# Substitutions in a minibinder against a Nocardia Mce-associated membrane protein

The target was an Mce-associated membrane protein from Nocardia.

Target sequence: MLLSAFAVVAFFRPGVADGNEAFVDTEATQEVTAAADHALKTVYSYDVKTVGGYKDAVHQVVTGKMRGDFDKFADTTVSAIQQAQSTAQATPEPIGVTLLTGDRAELLVNLTVSATKNNVPQESASGPVVLHMQKIDGHWLASEITDR

Starting binder sequence: MSKEEIKEFLRELAKEANADMSEEEIDEFAEALSNANFGEMIFIFAAILVEMAEKIKGGNKEEALDLIEYKKPSFLRLAQSQ

In silico complex, binder last:
């Protein structure tokens, strides 16, 4: 924590995680939150209509362990989409940034994945995940998902 | 979710889809699932679907695949329960 107005922040945030940049960098928080939303929707939303670009789209938003893990399953996932008309729609809401530096972030996300059949929503599943992000060449990429 | 709960789900799914999956294959998938996080489970389910598709014995394959896919939300909810 630097010299400026951080003393005031301590009054209102017990158990303070503000050693990261919560008050100083609202723009960075909004940026990484939007990138997390986009990355999770890209990885966990698919259907047969968009399958041809799915792998390339995921490669643009993931890095690190998450990219390596995705590459292990990519062809099988595409095959499932093609064979079974498999669908998924991700809704990562809410998203809370729990750590943010210049090039790294951790976010707590409630990730809901649902499917549709003939435009009728089916049951969904949801739960909390911890999303790890890295900023590489000016772009926030998803690097790992962990459970609590 | 215990490995045994996962195996029972997979046995019932294979039976409903008329897919001839061995106990060894069910055990291997259940082991992978018992160690998986939520994101990994989505992709492992896709692998299970493809494997079952290769083993559907008779009947309408498209209908069997639809049945397997229909169970995906139930599968994911089972994995998320404590």
């Amino acid at each position: 924590m630097l010299l400026s107005a951080f003393a005031v922040v301590a009054f209102f945030r017990p158990g303070v995680a503000d050693g990261n940049e919560a008050f100083v960098d609202t723009e960075a928080t909004q940026e990484v939150t939007a990138a997390a939303d986009h990355a999770l929707k890209t990885v966990y939303s698919y259907d047969v209509k968009t399958v041809g670009g799915y792998k390339d789209a995921v490669h643009q938003v993931v890095t690190g362990k998450m990219r390596g893990d995705f590459d292990k399953f990519a062809d099988t996932t595409v095959s499932a989409i093609q064979q079974a008309q498999s669908t998924a729609q991700a809704t990562p809401e809410p998203i809370g940034v729990t750590l943010l530096t210049g090039d790294r972030a951790e976010l707590l996300v409630n990730l809901t994945v649902s499917a549709t059949k003939n435009n009728v929503p089916q049951e969904s599943a949801s739960g909390p995940v911890v999303l790890h992000m890295q900023k590489i060449d000016g772009h926030w990429l998803a690097s790992e998902i962990t459970d609590r | 979710m215990s490995k045994e709960e996962i195996k029972e789900f997979l046995r019932e799914l294979a039976k409903e889809a008329n897919a001839d999956m061995s106990e060894e294959e069910i055990d291997e998938f259940a082991e992978a699932l018992s160690n998986a996080n939520f994101g990994e489970m989505i992709f492992i389910f896709a692998a299970i679907l493809v494997e079952m598709a290769e083993k559907i014995k008779g009947g309408n394959k498209e209908e069997a695949l639809d049945l397997i896919e229909y169970k995906k939300p139930s599968f994911l909810r089972l994995a998320q329960s404590q």

All structures were predicted, and each outcome came from comparing modelled interfaces, not from measurement.

Round 1. The starting design, the first incumbent, received A46G in helix 3 and E69Q in helix 4. A46 had grazed target T76, T77 and A80, while E69 had hydrogen-bonded to target S86 and the T87 backbone. The variant was a far poorer predicted binder and was discarded. It could not be placed reliably; glycine may have loosened the helix, but neither substitution was tested alone.

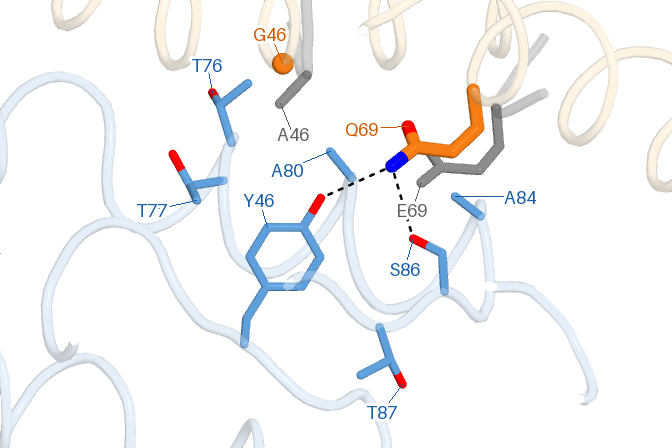
E69Q and A46G near target Y46, T77, A80, S86 and T87, with old side chains gray, new ones orange and target residues blue. Each close-up shows one of several predicted models, with close polar atoms joined by dashes; the text goes by what most predictions agree on, which may be fewer bonds.

Round 2. A53S in helix 3 was paired with K72M in helix 4. A53 had brushed target Q83, and K72 had hydrogen-bonded to target Y46, S86 and the T87 backbone. By the model, binding became far less likely, and the pair was dropped. No dependable pose emerged. Methionine cannot form lysine's side-chain hydrogen bonds, although A53S may also have contributed.

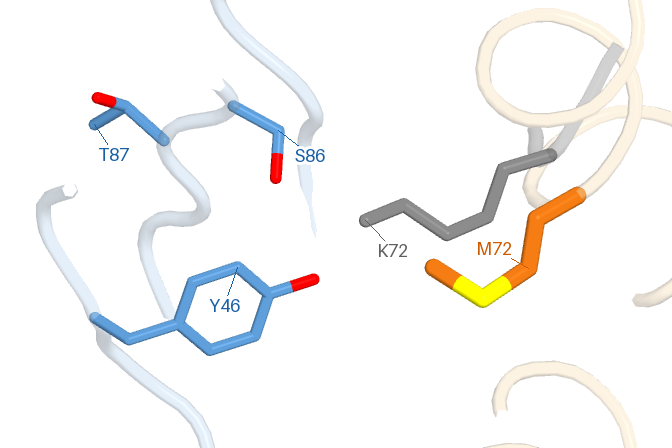
K72M with target Y46, S86 and T87.

Round 3. K61R replaced a helix 4 lysine that had only just reached target Q83. The substitution was predicted to stabilize the complex and was kept. R61 hydrogen-bonded to Q83, while binder L65 lost its contact with that residue. Arginine's longer reach and additional donors probably suited the glutamine amide.

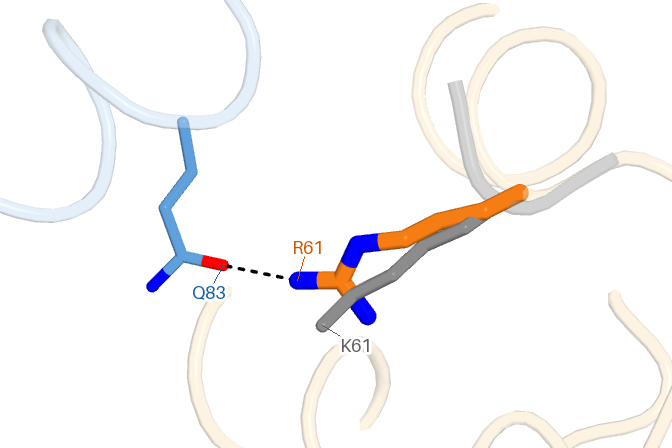
K61R with target Q83.

Round 4. E69W replaced the glutamate bonded to target S86 and the T87 backbone. The model indicated strong destabilization, so the incumbent stood. W69 lay against target Y46, A84, S86 and A115 without the glutamate's hydrogen bonds, and binder K72 and Q80 also lost hydrogen bonds. The bulky indole may have fitted too poorly to repay those losses.

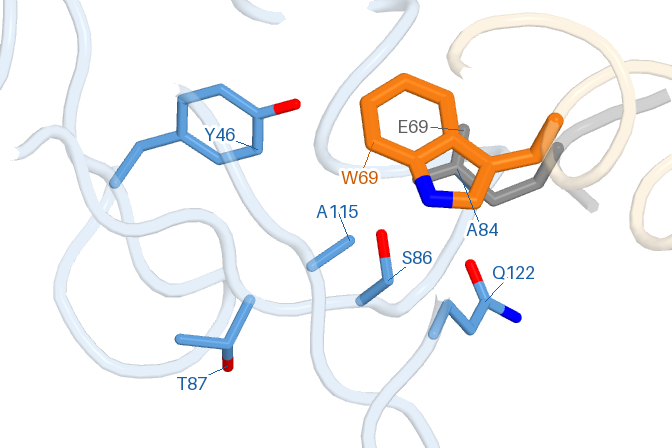
E69W with target Y46, A84, S86, T87 and A115.

Round 5. Y70K exchanged a helix 4 tyrosine that had rested on target Q122. The result, a much poorer predicted binder, was set aside. K70 found no lasting partner, and binder E69 and K72 lost their bonds to the target T87 backbone. An aromatic ring here probably helped seat the helix.

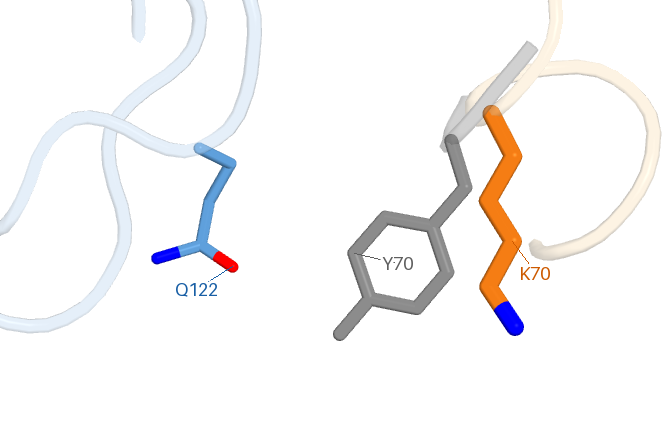
Y70K with target Q122.

Round 6. F43N and R77A were made together. F43, in helix 3, had nestled among target V43, Y44, F70, F73 and T77; R77, in helix 4, had formed a salt bridge with target E123 and a hydrogen bond to the S124 backbone. The pair was predicted to destabilize the complex severely and was rejected. The binding pose became uncertain, plausibly through loss of the hydrophobic anchor, the charge pair or both.

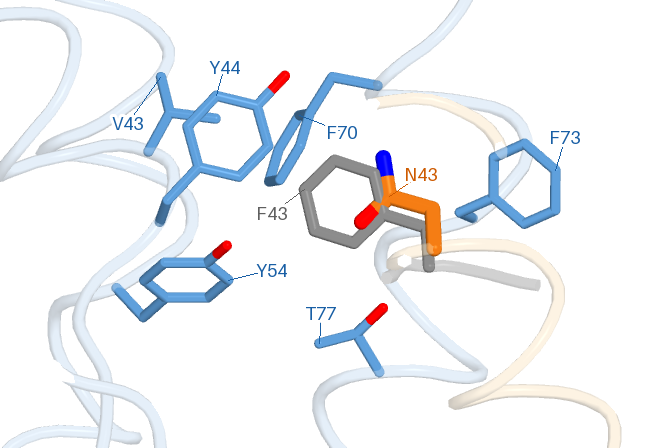
F43N, laid onto the earlier pose, with target V43, Y44, F70, F73 and T77.

Round 7. A46P and A53G altered helix 3 alanines that had lightly contacted the target, the first at T76, T77 and A80 and the second at Q83. This variant was far less likely to bind, by the model, and was not kept. It had no reliable placement. Proline and glycine both disfavor helices, so either could have disturbed this one.

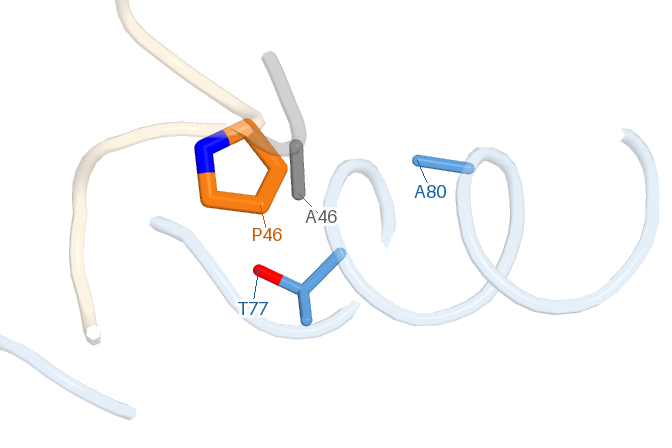
A46P with target T77 and A80.

Round 8. R61N replaced the arginine hydrogen-bonded to target Q83. Predicted binding was much poorer, and arginine stayed. N61 held no steady contact, presumably being too short to reach Q83, and binder F43 lost its packing against target F70.

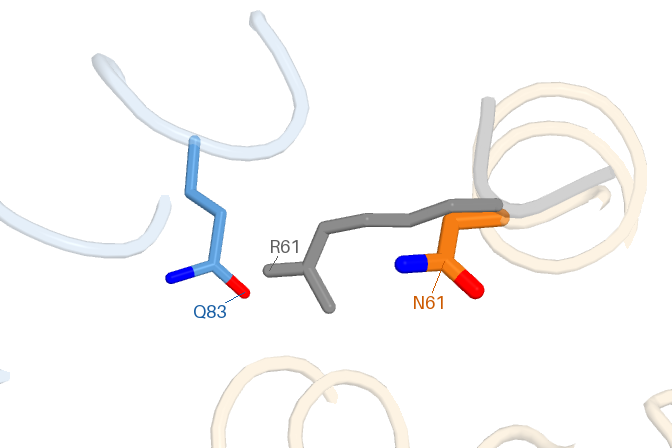
R61N with target Q83.

Round 9. F43T changed only the phenylalanine lodged among target V43, Y44, F70, F73 and T77. A large destabilization was predicted, leaving the incumbent in place. The model could not settle on a pose. Threonine, small and partly polar, probably could not fill this aromatic pocket.

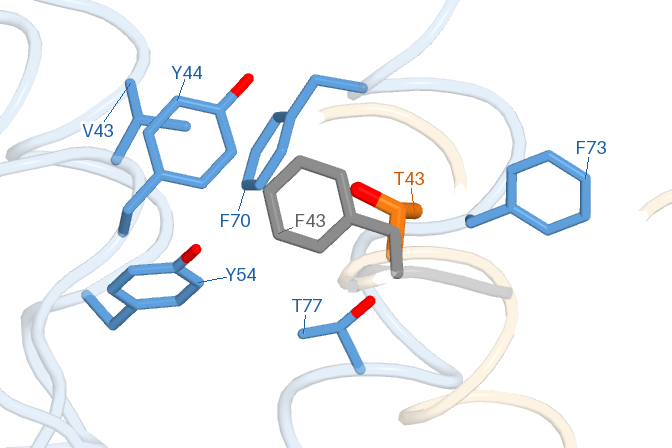
F43T with target V43, Y44, F70, F73 and T77.

Round 10. L49F in helix 3 accompanied E69F in helix 4. L49 had leaned on target A80 and A84, and E69 had bonded to target S86 and T87. The variant was a better predicted binder and became the incumbent. F49 added target Q83 to its contacts, while F69 covered target A84, S86, A115, K117 and Q122, its backbone hydrogen-bonding to Q122. Binder Y70 gained bonds to the target K117 and V120 backbones, although binder K72 lost those to S86 and T87. Broader packing, with a ring smaller than tryptophan's at position 69, may have outweighed the polar losses, but neither substitution could be credited alone.

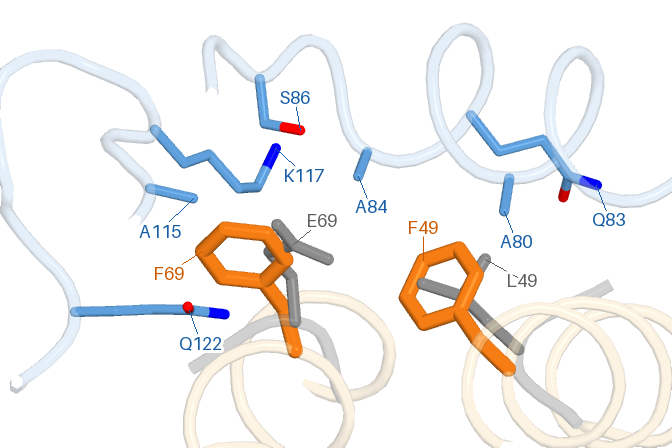
E69F and L49F with target A80, Q83, A84, S86, A115, K117 and Q122.

Round 11. F43D put aspartate in place of the ring that contacted target V43, Y44, F70, F73 and T77. The model made binding far less likely, and phenylalanine was retained. No trustworthy pose was found, consistent with the cost of burying a charge in a largely nonpolar pocket.

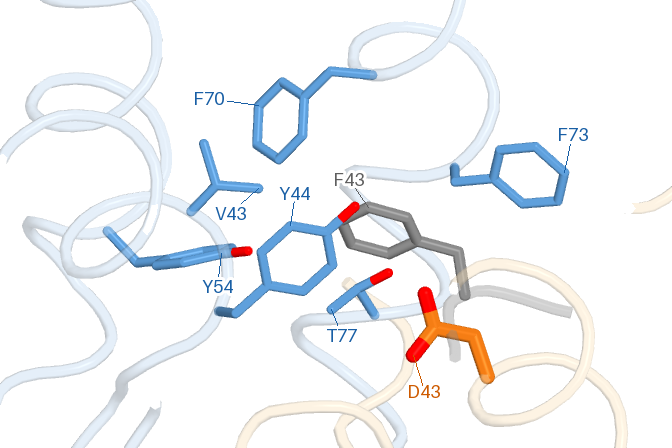
F43D, laid onto the earlier pose, with target V43, Y44, F70, F73 and T77.

Round 12. L76Y replaced a helix 4 leucine that had sat against target A125. It was predicted to destabilize the complex greatly and was discarded. Y76 still contacted A125, while binder F38 lost target V129 and binder N37 gained target T146. These small shifts did not explain so large an effect.

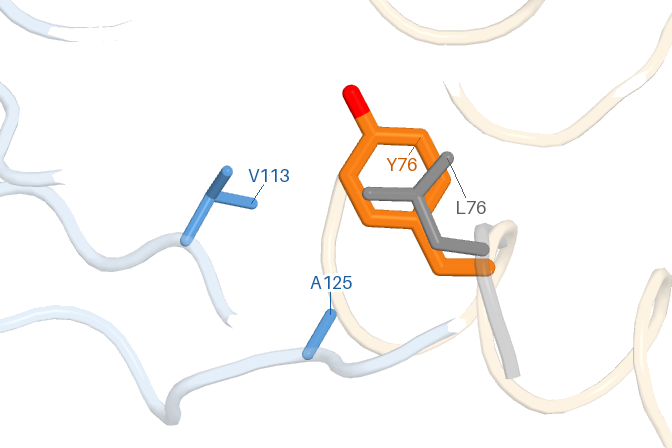
L76Y with target V113 and A125.

Round 13. R61K was combined with F69L. R61 had bonded to target Q83, and F69 had spanned target A84, S86, A115, K117 and Q122. A poorer predicted binder resulted, so the incumbent remained. K61 had no stable contact, L69 reached only A84, and binder Y70 lost its bonds to the target backbone. Either smaller side chain could have been responsible.

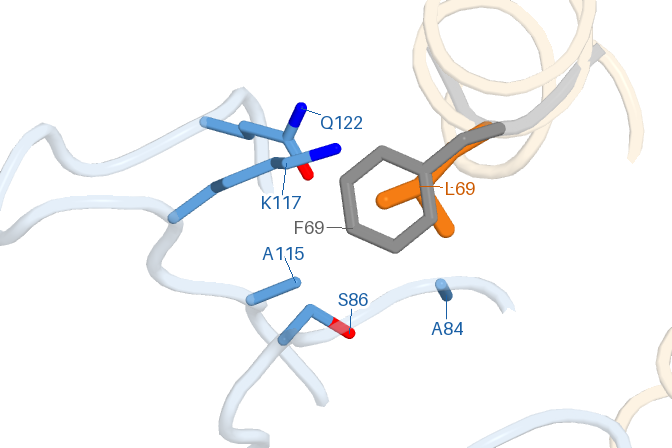
F69L with target A84, S86, A115, K117 and Q122.

Round 14. P73Y replaced a helix 4 proline that had touched target Q122 and E123. By the model, the variant was more likely to bind, and it was carried forward. Y73 stretched across target strand residues V113, S114, A115, E123 and S124. Binder Y70 gained packing against target K117 and E123, while binder F69 let go of Q122. The ring probably covered surface beyond proline's reach, and removing proline may also have favored the helix.

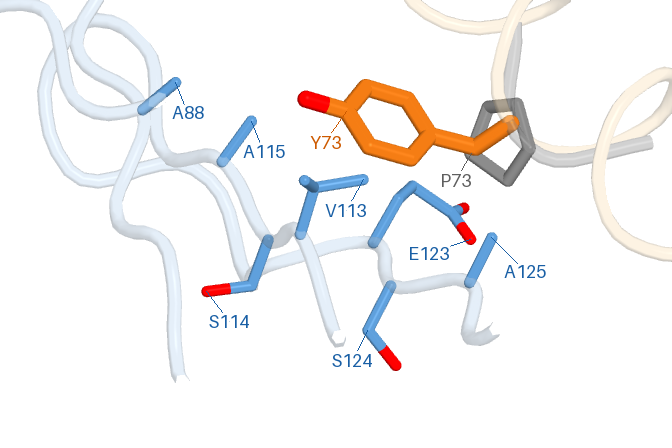
P73Y with target V113, S114, A115, E123 and S124.

Round 15. D66T changed a helix 4 aspartate that had formed a salt bridge with target K117. Predicted stability was about the same, and the incumbent was retained. T66 only skimmed K117, while binder F38 and I44 gained contacts with target V129 and F73, respectively. Either the salt bridge contributed little or these gains may have offset it.

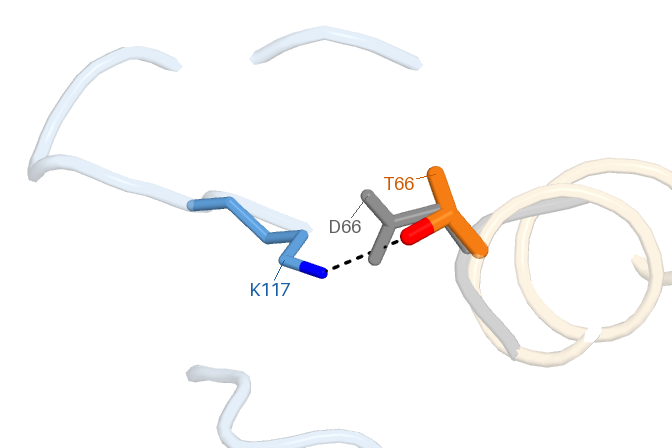
D66T with target K117.

Round 16. D66E lengthened the same acidic partner of target K117. The variant was about as likely to bind, by the model, and was not adopted. E66 made no persistent contact, and binder Y70 shifted its packing from target K117 and V120 to A115 and Q122. The salt bridge again appeared dispensable.

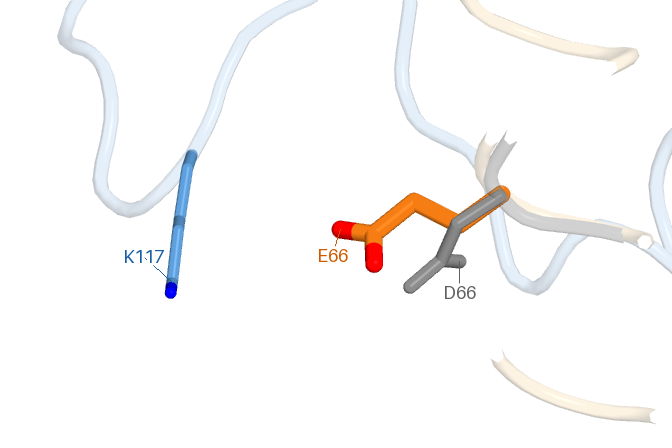
D66E with target K117.

Round 17. Y70F removed the hydroxyl from a tyrosine that had bonded to the target K117 backbone and lain against K117, V120 and E123. Predicted binding hardly changed, and tyrosine stayed. The phenylalanine kept the packing without the hydrogen bond. Taken with Y70K, this suggested that the ring mattered more than the hydroxyl.

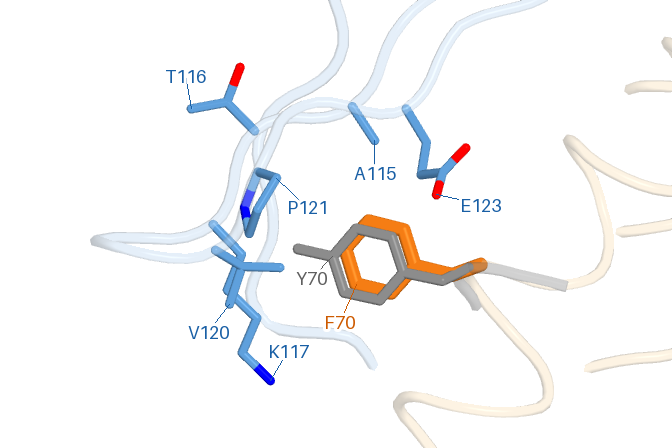
Y70F with target K117, V120 and E123.

Round 18. Q80E replaced a helix 4 glutamine that had rested on target G127. The complex was predicted to be about equally stable, so the incumbent held. E80 made only glancing contact with target S126, G127 and P128, suggesting a peripheral position that tolerated charge.

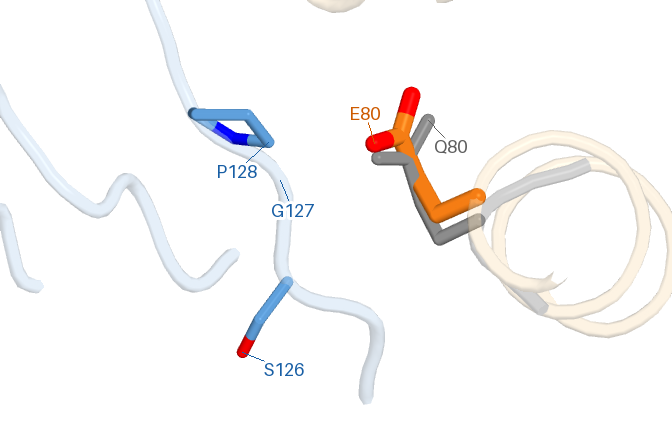
Q80E with target S126, G127 and P128.

Round 19. A46S added a hydroxyl to the helix 3 alanine that grazed target T76, T77 and A80. It gave a comparable predicted binder and was not kept. S46 made the same light contacts. Serine was probably small enough to fit and less disruptive to the helix than glycine or proline.

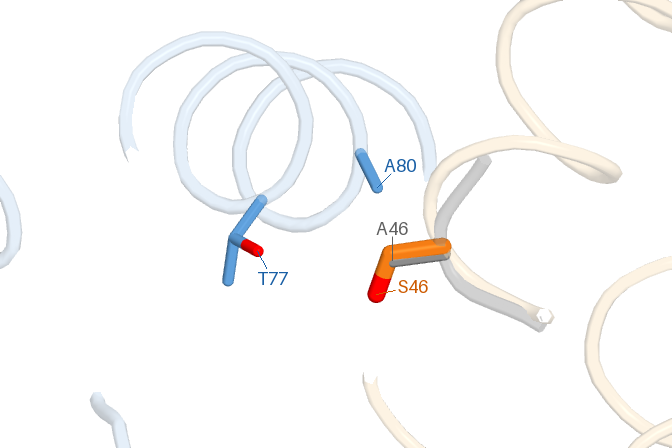
A46S with target T77 and A80.

The best design was the incumbent from round 14, carrying L49F, K61R, E69F and P73Y. It was a far better predicted binder than the starting design, with a confidently modelled interface.

Final binder sequence: MSKEEIKEFLRELAKEANADMSEEEIDEFAEALSNANFGEMIFIFAAIFVEMAEKIKGGNREEALDLIFYKKYSFLRLAQSQ

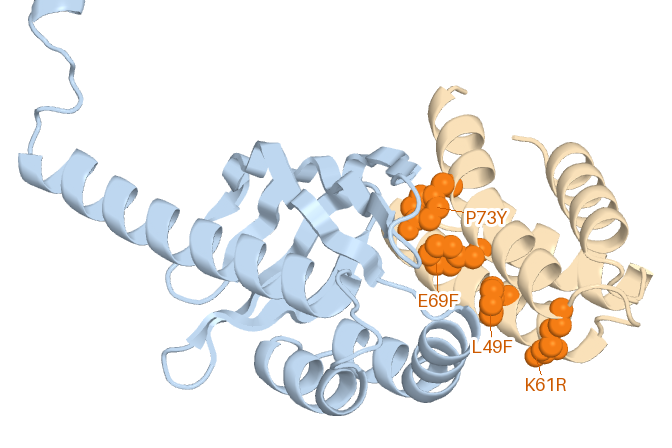
The final complex, with the target pale blue, the binder pale orange and side chains that differ from the start as orange spheres.

Overall, the predictions favored broad aromatic packing from binder helices 3 and 4. On helix 3, this meant phenylalanine at position 43, in the pocket around target Y44, F70 and F73, and a small residue such as alanine or serine at 46. Phenylalanines at binder positions 49 and 69 were favored as a pair around target A84, as were an aromatic ring at 70, tyrosine at 73 against the target strands, leucine over tyrosine at 76, and arginine at 61 to reach target Q83. Binder N37, F38, I42, V50 and R77 also lined the interface but were never varied alone, while positions 66 and 80 tolerated the changes tried. The predictions disfavored small polar or charged residues at binder position 43, asparagine at 61, tryptophan at 69, lysine at 70, and the combinations that put glycine or proline into helix 3.